# Designing a minibinder against a YokE-like PH domain-containing protein

The target is a YokE-like PH domain-containing protein from Nitriliruptor sp., and the sequence used here may be just one domain of it.

Target sequence: MLRRTSHHLAAEEVLLGTAVGLEIDGRRRQVLLLTDQRVLRVGLRNDVPDELPVAGSRAAFAEVGGILTVSNAAGRLELRGVEPAAAGRVELLLGWHRSRLRSRATEDLRHVRIVPA

Starting binder, a helical design of 92 residues: SEEEERLLEKLERRIERYREAREEQQELLREEGVEDEDAVEVLEEVQRLYERIIEAYESMTEEQKREVVRRLRNRPPSLQEKLRILEEVARQ

Predicted starting complex, target first:
Amino acid sequence: MLRRTSHHLAAEEVLLGTAVGLEIDGRRRQVLLLTDQRVLRVGLRNDVPDELPVAGSRAAFAEVGGILTVSNAAGRLELRGVEPAAAGRVELLLGWHRSRLRSRATEDLRHVRIVPA
Amino acid sequence: SEEEERLLEKLERRIERYREAREEQQELLREEGVEDEDAVEVLEEVQRLYERIIEAYESMTEEQKREVVRRLRNRPPSLQEKLRILEEVARQ
Repeated sequence: MLRRTSHHLAAEEVLLGTAVGLEIDGRRRQVLLLTDQRVLRVGLRNDVPDELPVAGSRAAFAEVGGILTVSNAAGRLELRGVEPAAAGRVELLLGWHRSRLRSRATEDLRHVRIVPA
Repeated sequence: SEEEERLLEKLERRIERYREAREEQQELLREEGVEDEDAVEVLEEVQRLYERIIEAYESMTEEQKREVVRRLRNRPPSLQEKLRILEEVARQ
């Protein structure tokens, strides 16, 4: 039931990972998209996504309810019923982004932050 | 021109980033633990777009690549618009 999820992606961002779950306060399935620029939460009907910049974002996972939370100073995005493996990948990728100054991944992320004119 | 050469370098770097992302996602899918069909479908949808972009780019002459850069200069494209442009130019 995910329709044209790629429509939400800009050409200059790269999808790094996904997590699927449910609305915290509802029953609709949603997809969290982690890119090199932002974290998006998108519903099945091609709704306007909620988003956070990837910079400064951290993930937390609560095993009870399968609650994945991605947050930074600007806000947060939550899903419930998320598979632990998917949540772990989101945590890993966000941790890798935060540590990017020490590694090759840092250089790759710098490349993708350049917006073409 | 100097700007055109800079934009060509940016295009090449972006193509390499798509290649790297595709490889990373393929490795993740081979690992056990990606079992949600919706998550797999999203990853595969995006991978198909990266693959088509890469294939179009790799088929191009240097002049075709310059034409792509000229067409993309004036606006930021969506991923799907970039794919459409690359495939259109590659067919010329």

The site on the target includes a short helix carrying Ser6 and His7, a loop from Leu9 to Leu15, strands bearing Thr18, Val20 and Arg29, and a helix carrying Arg89. The binder meets it mainly with helices 1, 2 and 4 and nearby loops.

Every structure and binding effect described here is computed rather than measured. Each mutant is made from, and compared with, the working design, meaning the best one so far.

## 1. P76K

P76K is predicted to be helpful and is carried forward. Neither proline nor lysine at this binder loop position keeps a steady contact with the target. Elsewhere, binder Glu35 gains a salt bridge with target Arg89, while binder Arg14 and Lys82 lose theirs with target Glu12. The benefit may be indirect, perhaps from a more flexible loop.

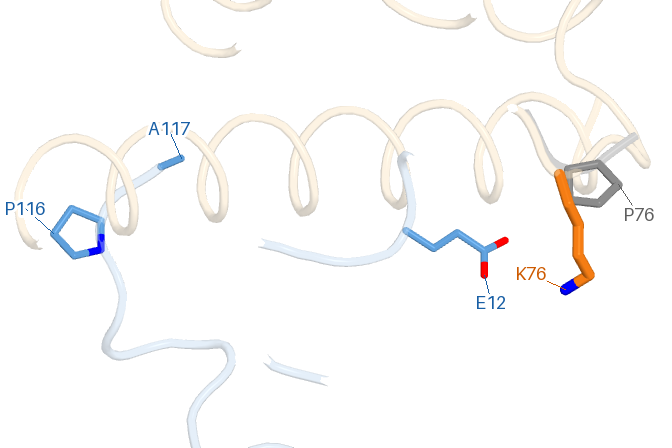
P76K near target Glu12, Pro116 and Ala117, with the old side chain in gray, the new one in orange and target residues in blue. Each close-up shows one of several predicted models, with close polar atoms joined by dashes; the discussion ignores those that don't recur across predictions.

## 2. A39F, L43W, L49N and P77L

With A39F, L43W, L49N and P77L, computed binding goes down sharply. No reliable pose emerges. In helix 2, Ala39 grazes target Thr18 and Val20, Leu43 rests on Thr18, and Leu49 brushes Ser6, while the backbone of binder Pro77 hydrogen-bonds to target Ala11. Large aromatics may crowd the strand, though no single mutation can be blamed.

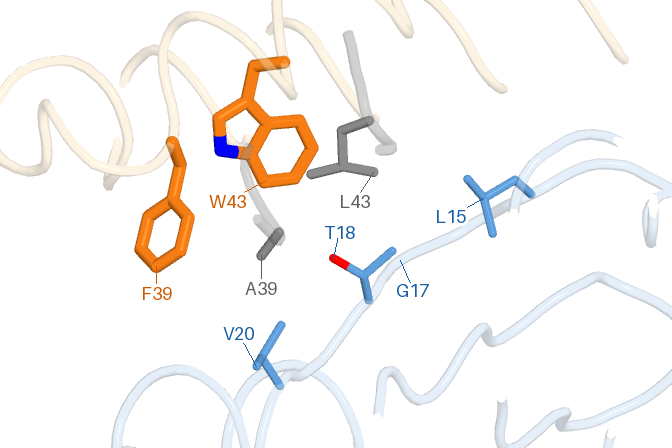
A39F and L43W laid onto the earlier pose, with target Leu15, Gly17, Thr18 and Val20.

## 3. L28F

L28F is predicted to bind much worse. Phenylalanine in helix 1 lies against target Arg89, as leucine does. Binder Glu35 loses its salt bridge to Arg89 and Glu45 its hydrogen bond to target Ser6, while Arg14 regains its pairing with target Glu12. These shifts do not clearly explain so large a drop.

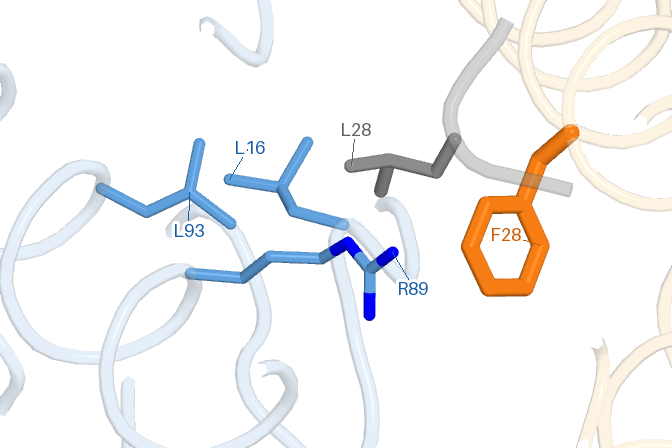
L28F beside target Leu16, Arg89 and Leu93.

## 4. Y18H, L28M and E35V

The combination of Y18H, L28M and E35V is computed to be highly unfavorable. Its placement on the target is uncertain. In the working design, Tyr18 hydrogen-bonds to the backbone of target Ala11 and covers Val14, while Leu28 and Glu35 engage target Arg89. Histidine may be too short to replace tyrosine, and valine cannot form a salt bridge.

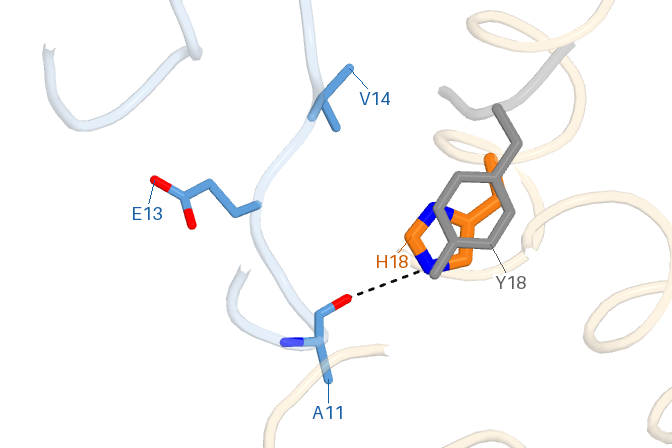
Y18H with target Ala11, Glu13 and Val14.

## 5. E45K

E45K is predicted to be very harmful. Glu45, in helix 2, rests against target Ser6 and hydrogen-bonds to it; with lysine there is no dependable pose. Lysine cannot accept a hydrogen bond, and its positive charge may sit poorly near the target's arginine-bearing N-terminus.

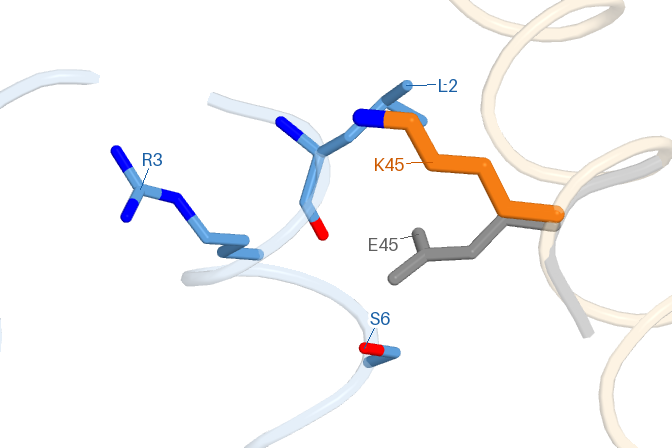
E45K laid onto the earlier pose, with target Leu2, Arg3 and Ser6.

## 6. R17M, E32D and E45N

Computed binding falls steeply with R17M, E32D and E45N. The model cannot place this mutant with confidence. Methionine gives up the salt bridge from binder Arg17 to target Asp36, and asparagine shortens the side chain that reaches target Ser6. Binder Glu32 only skims target Ala85, so the other changes are likelier causes.

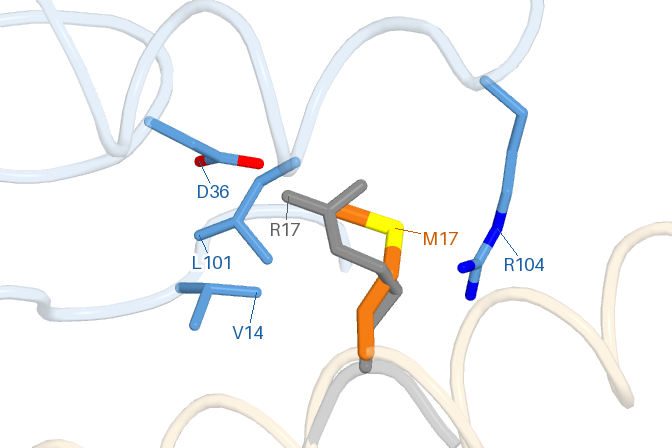
R17M with target Val14, Asp36, Leu101 and Arg104.

## 7. E41D, P77D and L79P

The mutant carrying E41D, P77D and L79P is predicted to bind far worse. It finds no convincing pose. Binder Glu41 normally lies on target Leu2, and Pro77 and Leu79 make backbone hydrogen bonds to target Ala11 and Leu9. Proline at 79 lacks an amide hydrogen and could disrupt this pairing, though its effect is not isolated.

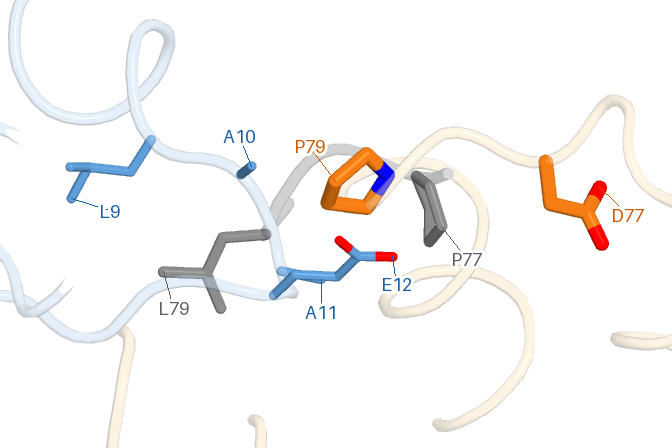
L79P and P77D laid onto the earlier pose, with target Leu9, Ala10, Ala11 and Glu12.

## 8. A21K, Q25L and P77E

Together, A21K, Q25L and P77E are predicted to be strongly harmful. The pose becomes unreliable. Binder Ala21 fits against target Val14, where lysine may lack room, and leucine cannot reproduce the hydrogen bond from Gln25 to the target Leu15 backbone. Glutamate also brings charge beside target Ala11. Any of these could contribute.

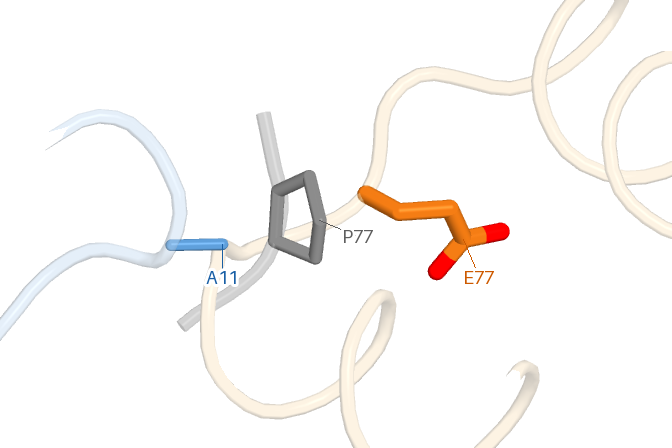
P77E laid onto the earlier pose, with target Ala11.

## 9. R17D

R17D is computed to be very unfavorable. Arg17, in helix 1, forms a salt bridge with target Asp36, and the aspartate mutant has no trustworthy pose. Replacing attraction with like charges plausibly explains this, and the earlier mutant containing R17M also lacks the positive charge.

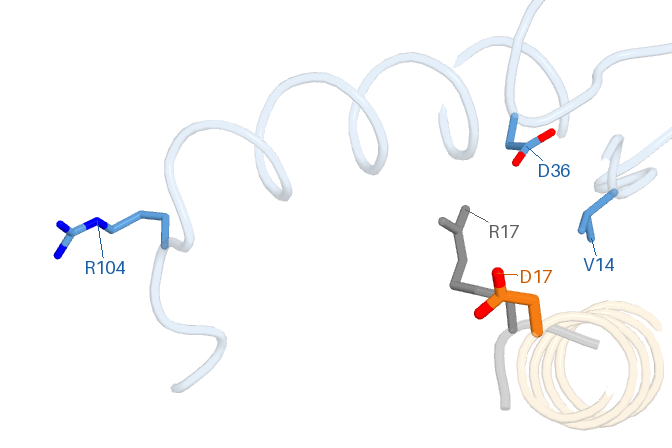
R17D with target Val14, Asp36 and Arg104.

## 10. Q80P

Computed binding goes up with Q80P, which joins the working design. Gln80, in helix 4, hydrogen-bonds to target Ser6 and His7; proline gives up those bonds but nestles against both residues. Proline often suits the first turn of a helix, and here it may stiffen the segment that pairs with the target loop.

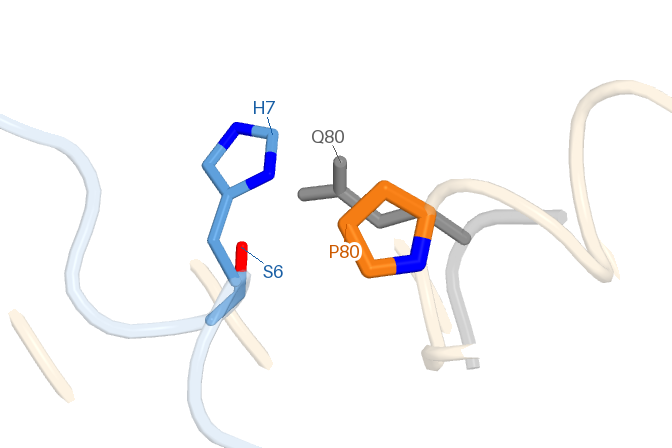
Q80P against target Ser6 and His7.

## 11. L28Y, D36E and K82H

With L28Y, D36E and K82H, the binder is predicted to bind better, and all are kept. Tyr28 settles against target Arg89, which Leu28 by now only brushes. Binder Asp36 touches target Val20 and pairs with Arg29, whereas Glu36 merely grazes Val20 and Glu83. His82 preserves the contact with target Ala11, which binder Arg14 now also reaches.

Credit cannot be assigned to any one mutation. Given the L28F result, an aromatic ring at 28 is not a sufficient explanation.

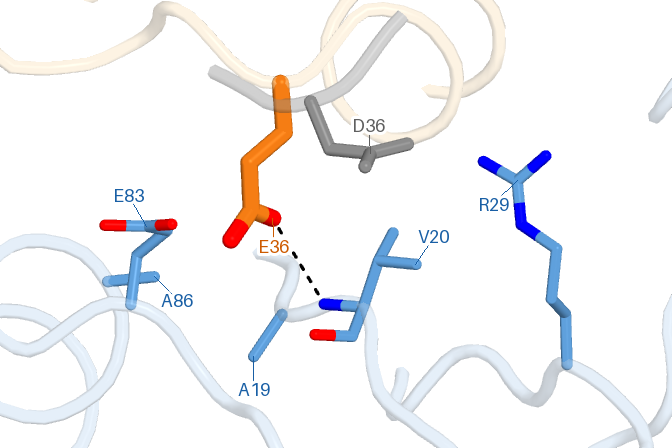
D36E with target Ala19, Val20, Arg29, Glu83 and Ala86.

## 12. L79D

L79D is predicted to be severely harmful. Leu79 lies against target Leu9 and shares a backbone hydrogen bond with it; aspartate leaves no credible pose. A charged group probably suits this nonpolar spot poorly.

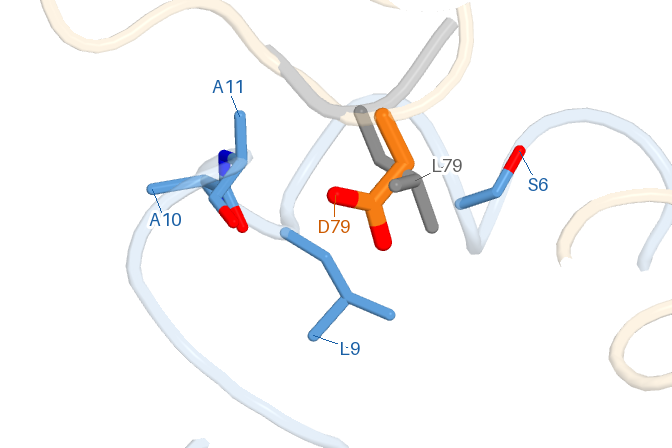
L79D laid onto the earlier pose, with target Ser6, Leu9, Ala10 and Ala11.

## 13. Q25N, R48D and E88R

Q25N, R48D and E88R are together predicted to be harmless, with no clear gain, and are not kept. The shorter Asn25 loses the hydrogen bond to the target Leu15 backbone, while binder positions 48 and 88 have no lasting target contact before or after. New packing by binder Glu24, Ala39 and Glu45, on target Arg113, Val20 and Ser6 respectively, may compensate.

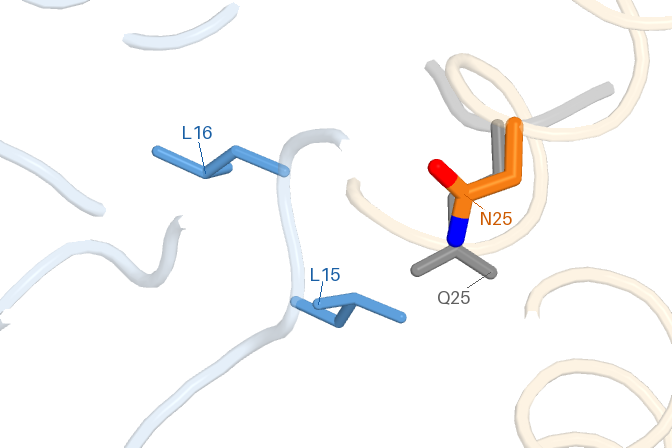
Q25N beside target Leu15 and Leu16.

## 14. R14S

With R14S, computed binding goes down a long way. Arg14, in helix 1, lies across target Ala11 and Glu12, but serine scarcely reaches Glu12. Binder Ala21 also leaves target Val14, and a new contact from binder Lys10 to Glu12 does not make up the difference. The long side chain seems to help seat the helix.

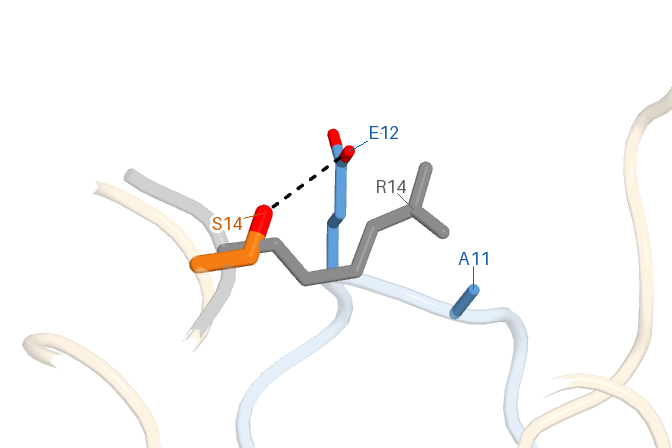
R14S beside target Ala11 and Glu12.

## 15. E36R, D38E, Y50N and L79M

The mutant with E36R, D38E, Y50N and L79M is predicted to bind much worse. It adopts a different pose. Binder Arg36 makes no steady contact, and Glu38 grazes target Arg89, abandoning Asp38's contact with Leu2 and salt bridge with Arg29. Asn50 still hydrogen-bonds to the target Leu15 backbone, while Met79 moves from Leu9 to Ser6 and Leu15. With the whole binder shifted, individual effects cannot be separated.

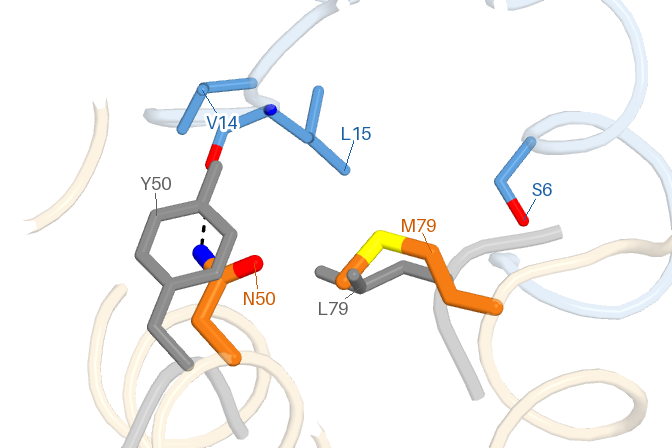
L79M and Y50N with target Ser6, Val14 and Leu15, the old binder laid onto the new pose.

## 16. A39P

A39P is computed to be strongly unfavorable. Ala39 only lightly touches target Thr18 and Val20, yet proline leaves the pose unresolved. Its ring may crowd the strand or distort helix 2. A tight space would also fit the earlier mutant containing A39F.

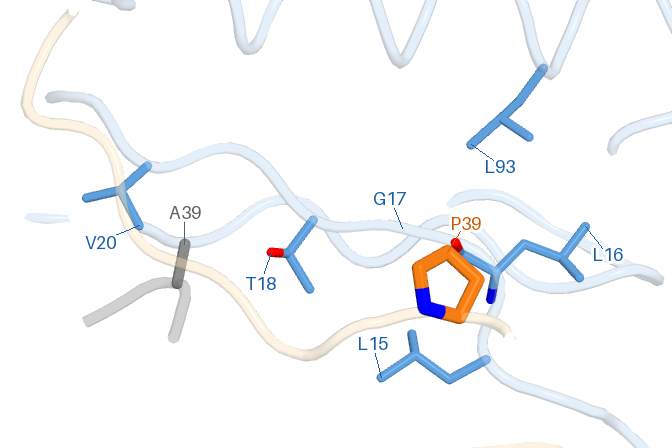
A39P laid onto the earlier pose, with target Leu15, Leu16, Gly17, Thr18, Val20 and Leu93.

## 17. E24Q, Q25N, E35S and P77V

Computed binding rises with E24Q, Q25N, E35S and P77V, and this becomes the working design. Unlike Glu24, Gln24 lightly touches target Leu16, Arg89, Leu93, Arg113 and Ile114, and nearby binder Glu20 now rests on Ile114. Asn25 keeps the hydrogen bond to the target Leu15 backbone and adds one to Arg89. Ser35 hydrogen-bonds to target Glu83, where Glu35 had no steady partner, and Val77 retains the backbone bond to target Ala11.

Q25N loses its Leu15 bond in mutant 13, so its effect appears to depend on the accompanying mutations.

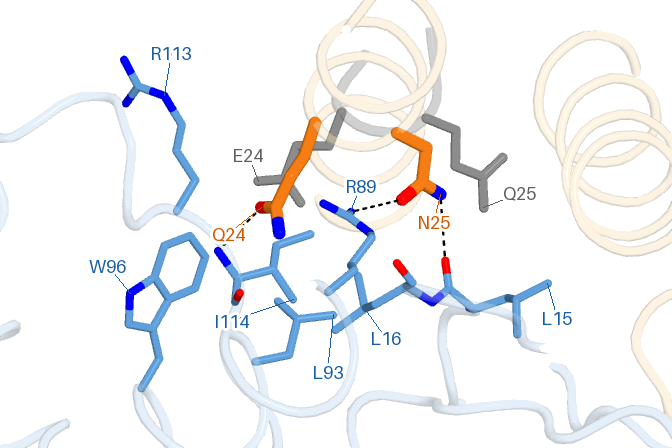
E24Q and Q25N with target Leu15, Leu16, Arg89, Leu93, Trp96, Arg113 and Ile114.

## 18. Q24K

Q24K is predicted to bind worse. Of the patch that Gln24 skims, lysine touches only target Arg89, and binder Glu20 loses its contact with target Ile114. Target Arg89 and Arg113 may repel the added positive charge.

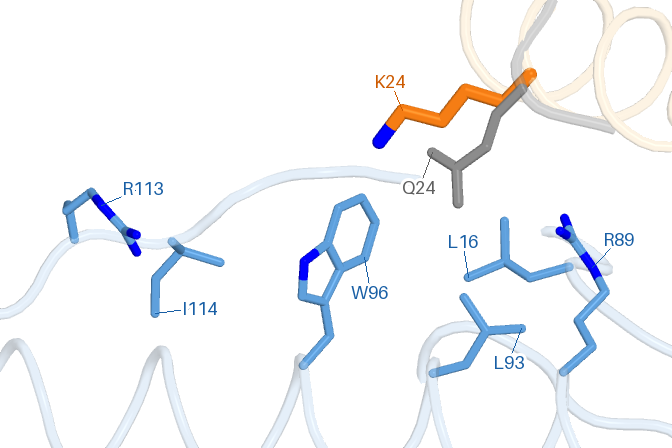
Q24K with target Leu16, Arg89, Leu93, Trp96, Arg113 and Ile114.

## 19. V42I

V42I is predicted to be neutral and is not adopted. Val42, in helix 2, sits on target Thr18, and isoleucine also reaches Thr5 and Val31. There seems to be room for an extra methyl group, but little benefit from it.

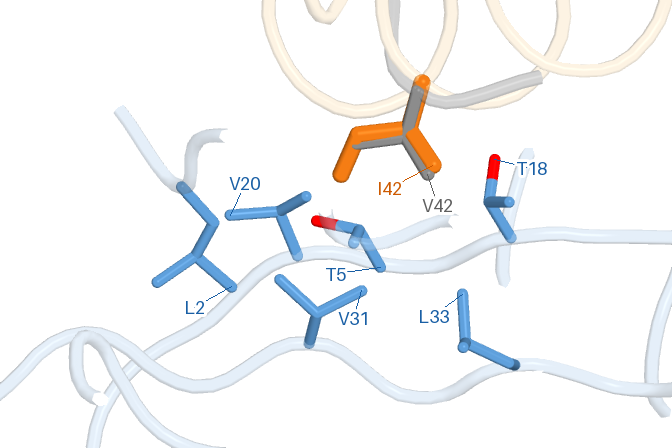
V42I with target Leu2, Thr5, Thr18, Val20, Val31 and Leu33.

## The final design

The best design is mutant 17, carrying E24Q, Q25N, L28Y, E35S, D36E, P76K, P77V, Q80P and K82H. It is predicted to bind far better than the start, and its interface is modelled with confidence.

Final sequence: SEEEERLLEKLERRIERYREAREQNQEYLREEGVSEEDAVEVLEEVQRLYERIIEAYESMTEEQKREVVRRLRNRKVSLPEHLRILEEVARQ

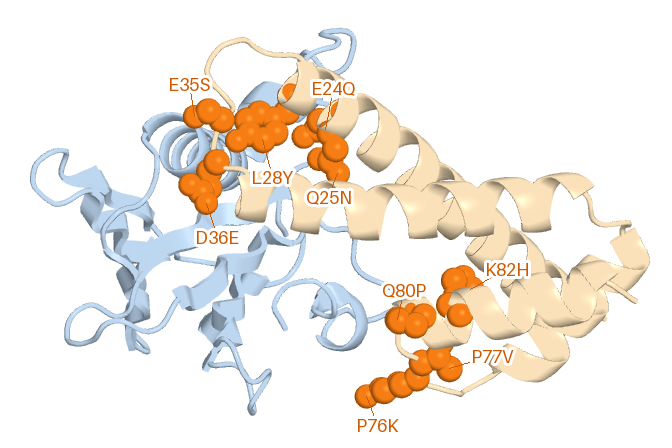
The final complex, with the target in pale blue, the binder in pale orange and side chains that differ from the start as orange spheres.

## What this target wants from a binder

The predictions favor close engagement of the target's Leu9 to Leu15 loop. Binder positions 77 and 79 pair with its backbone, Tyr18, Asn25 and Tyr50 add side-chain hydrogen bonds, and Ala21, Leu43, Val46 and Leu79 supply nonpolar packing. Single mutations support leucine at 79, a long arginine at 14, and proline at 80 against target Ser6 and His7.

Around that loop, they favor Arg17 opposite target Asp36, Glu45 at target Ser6, a small alanine at 39, and valine or isoleucine at 42. In the final model, acidic residues at 36 and 38 pair with target Arg29, Tyr28 lies on Arg89 and Ser35 bonds to Glu83, though none is tested alone.

The computed results argue against charge reversal at 17 or 45, lysine at 24, aspartate at 79, serine at 14, proline at 39 and phenylalanine at 28.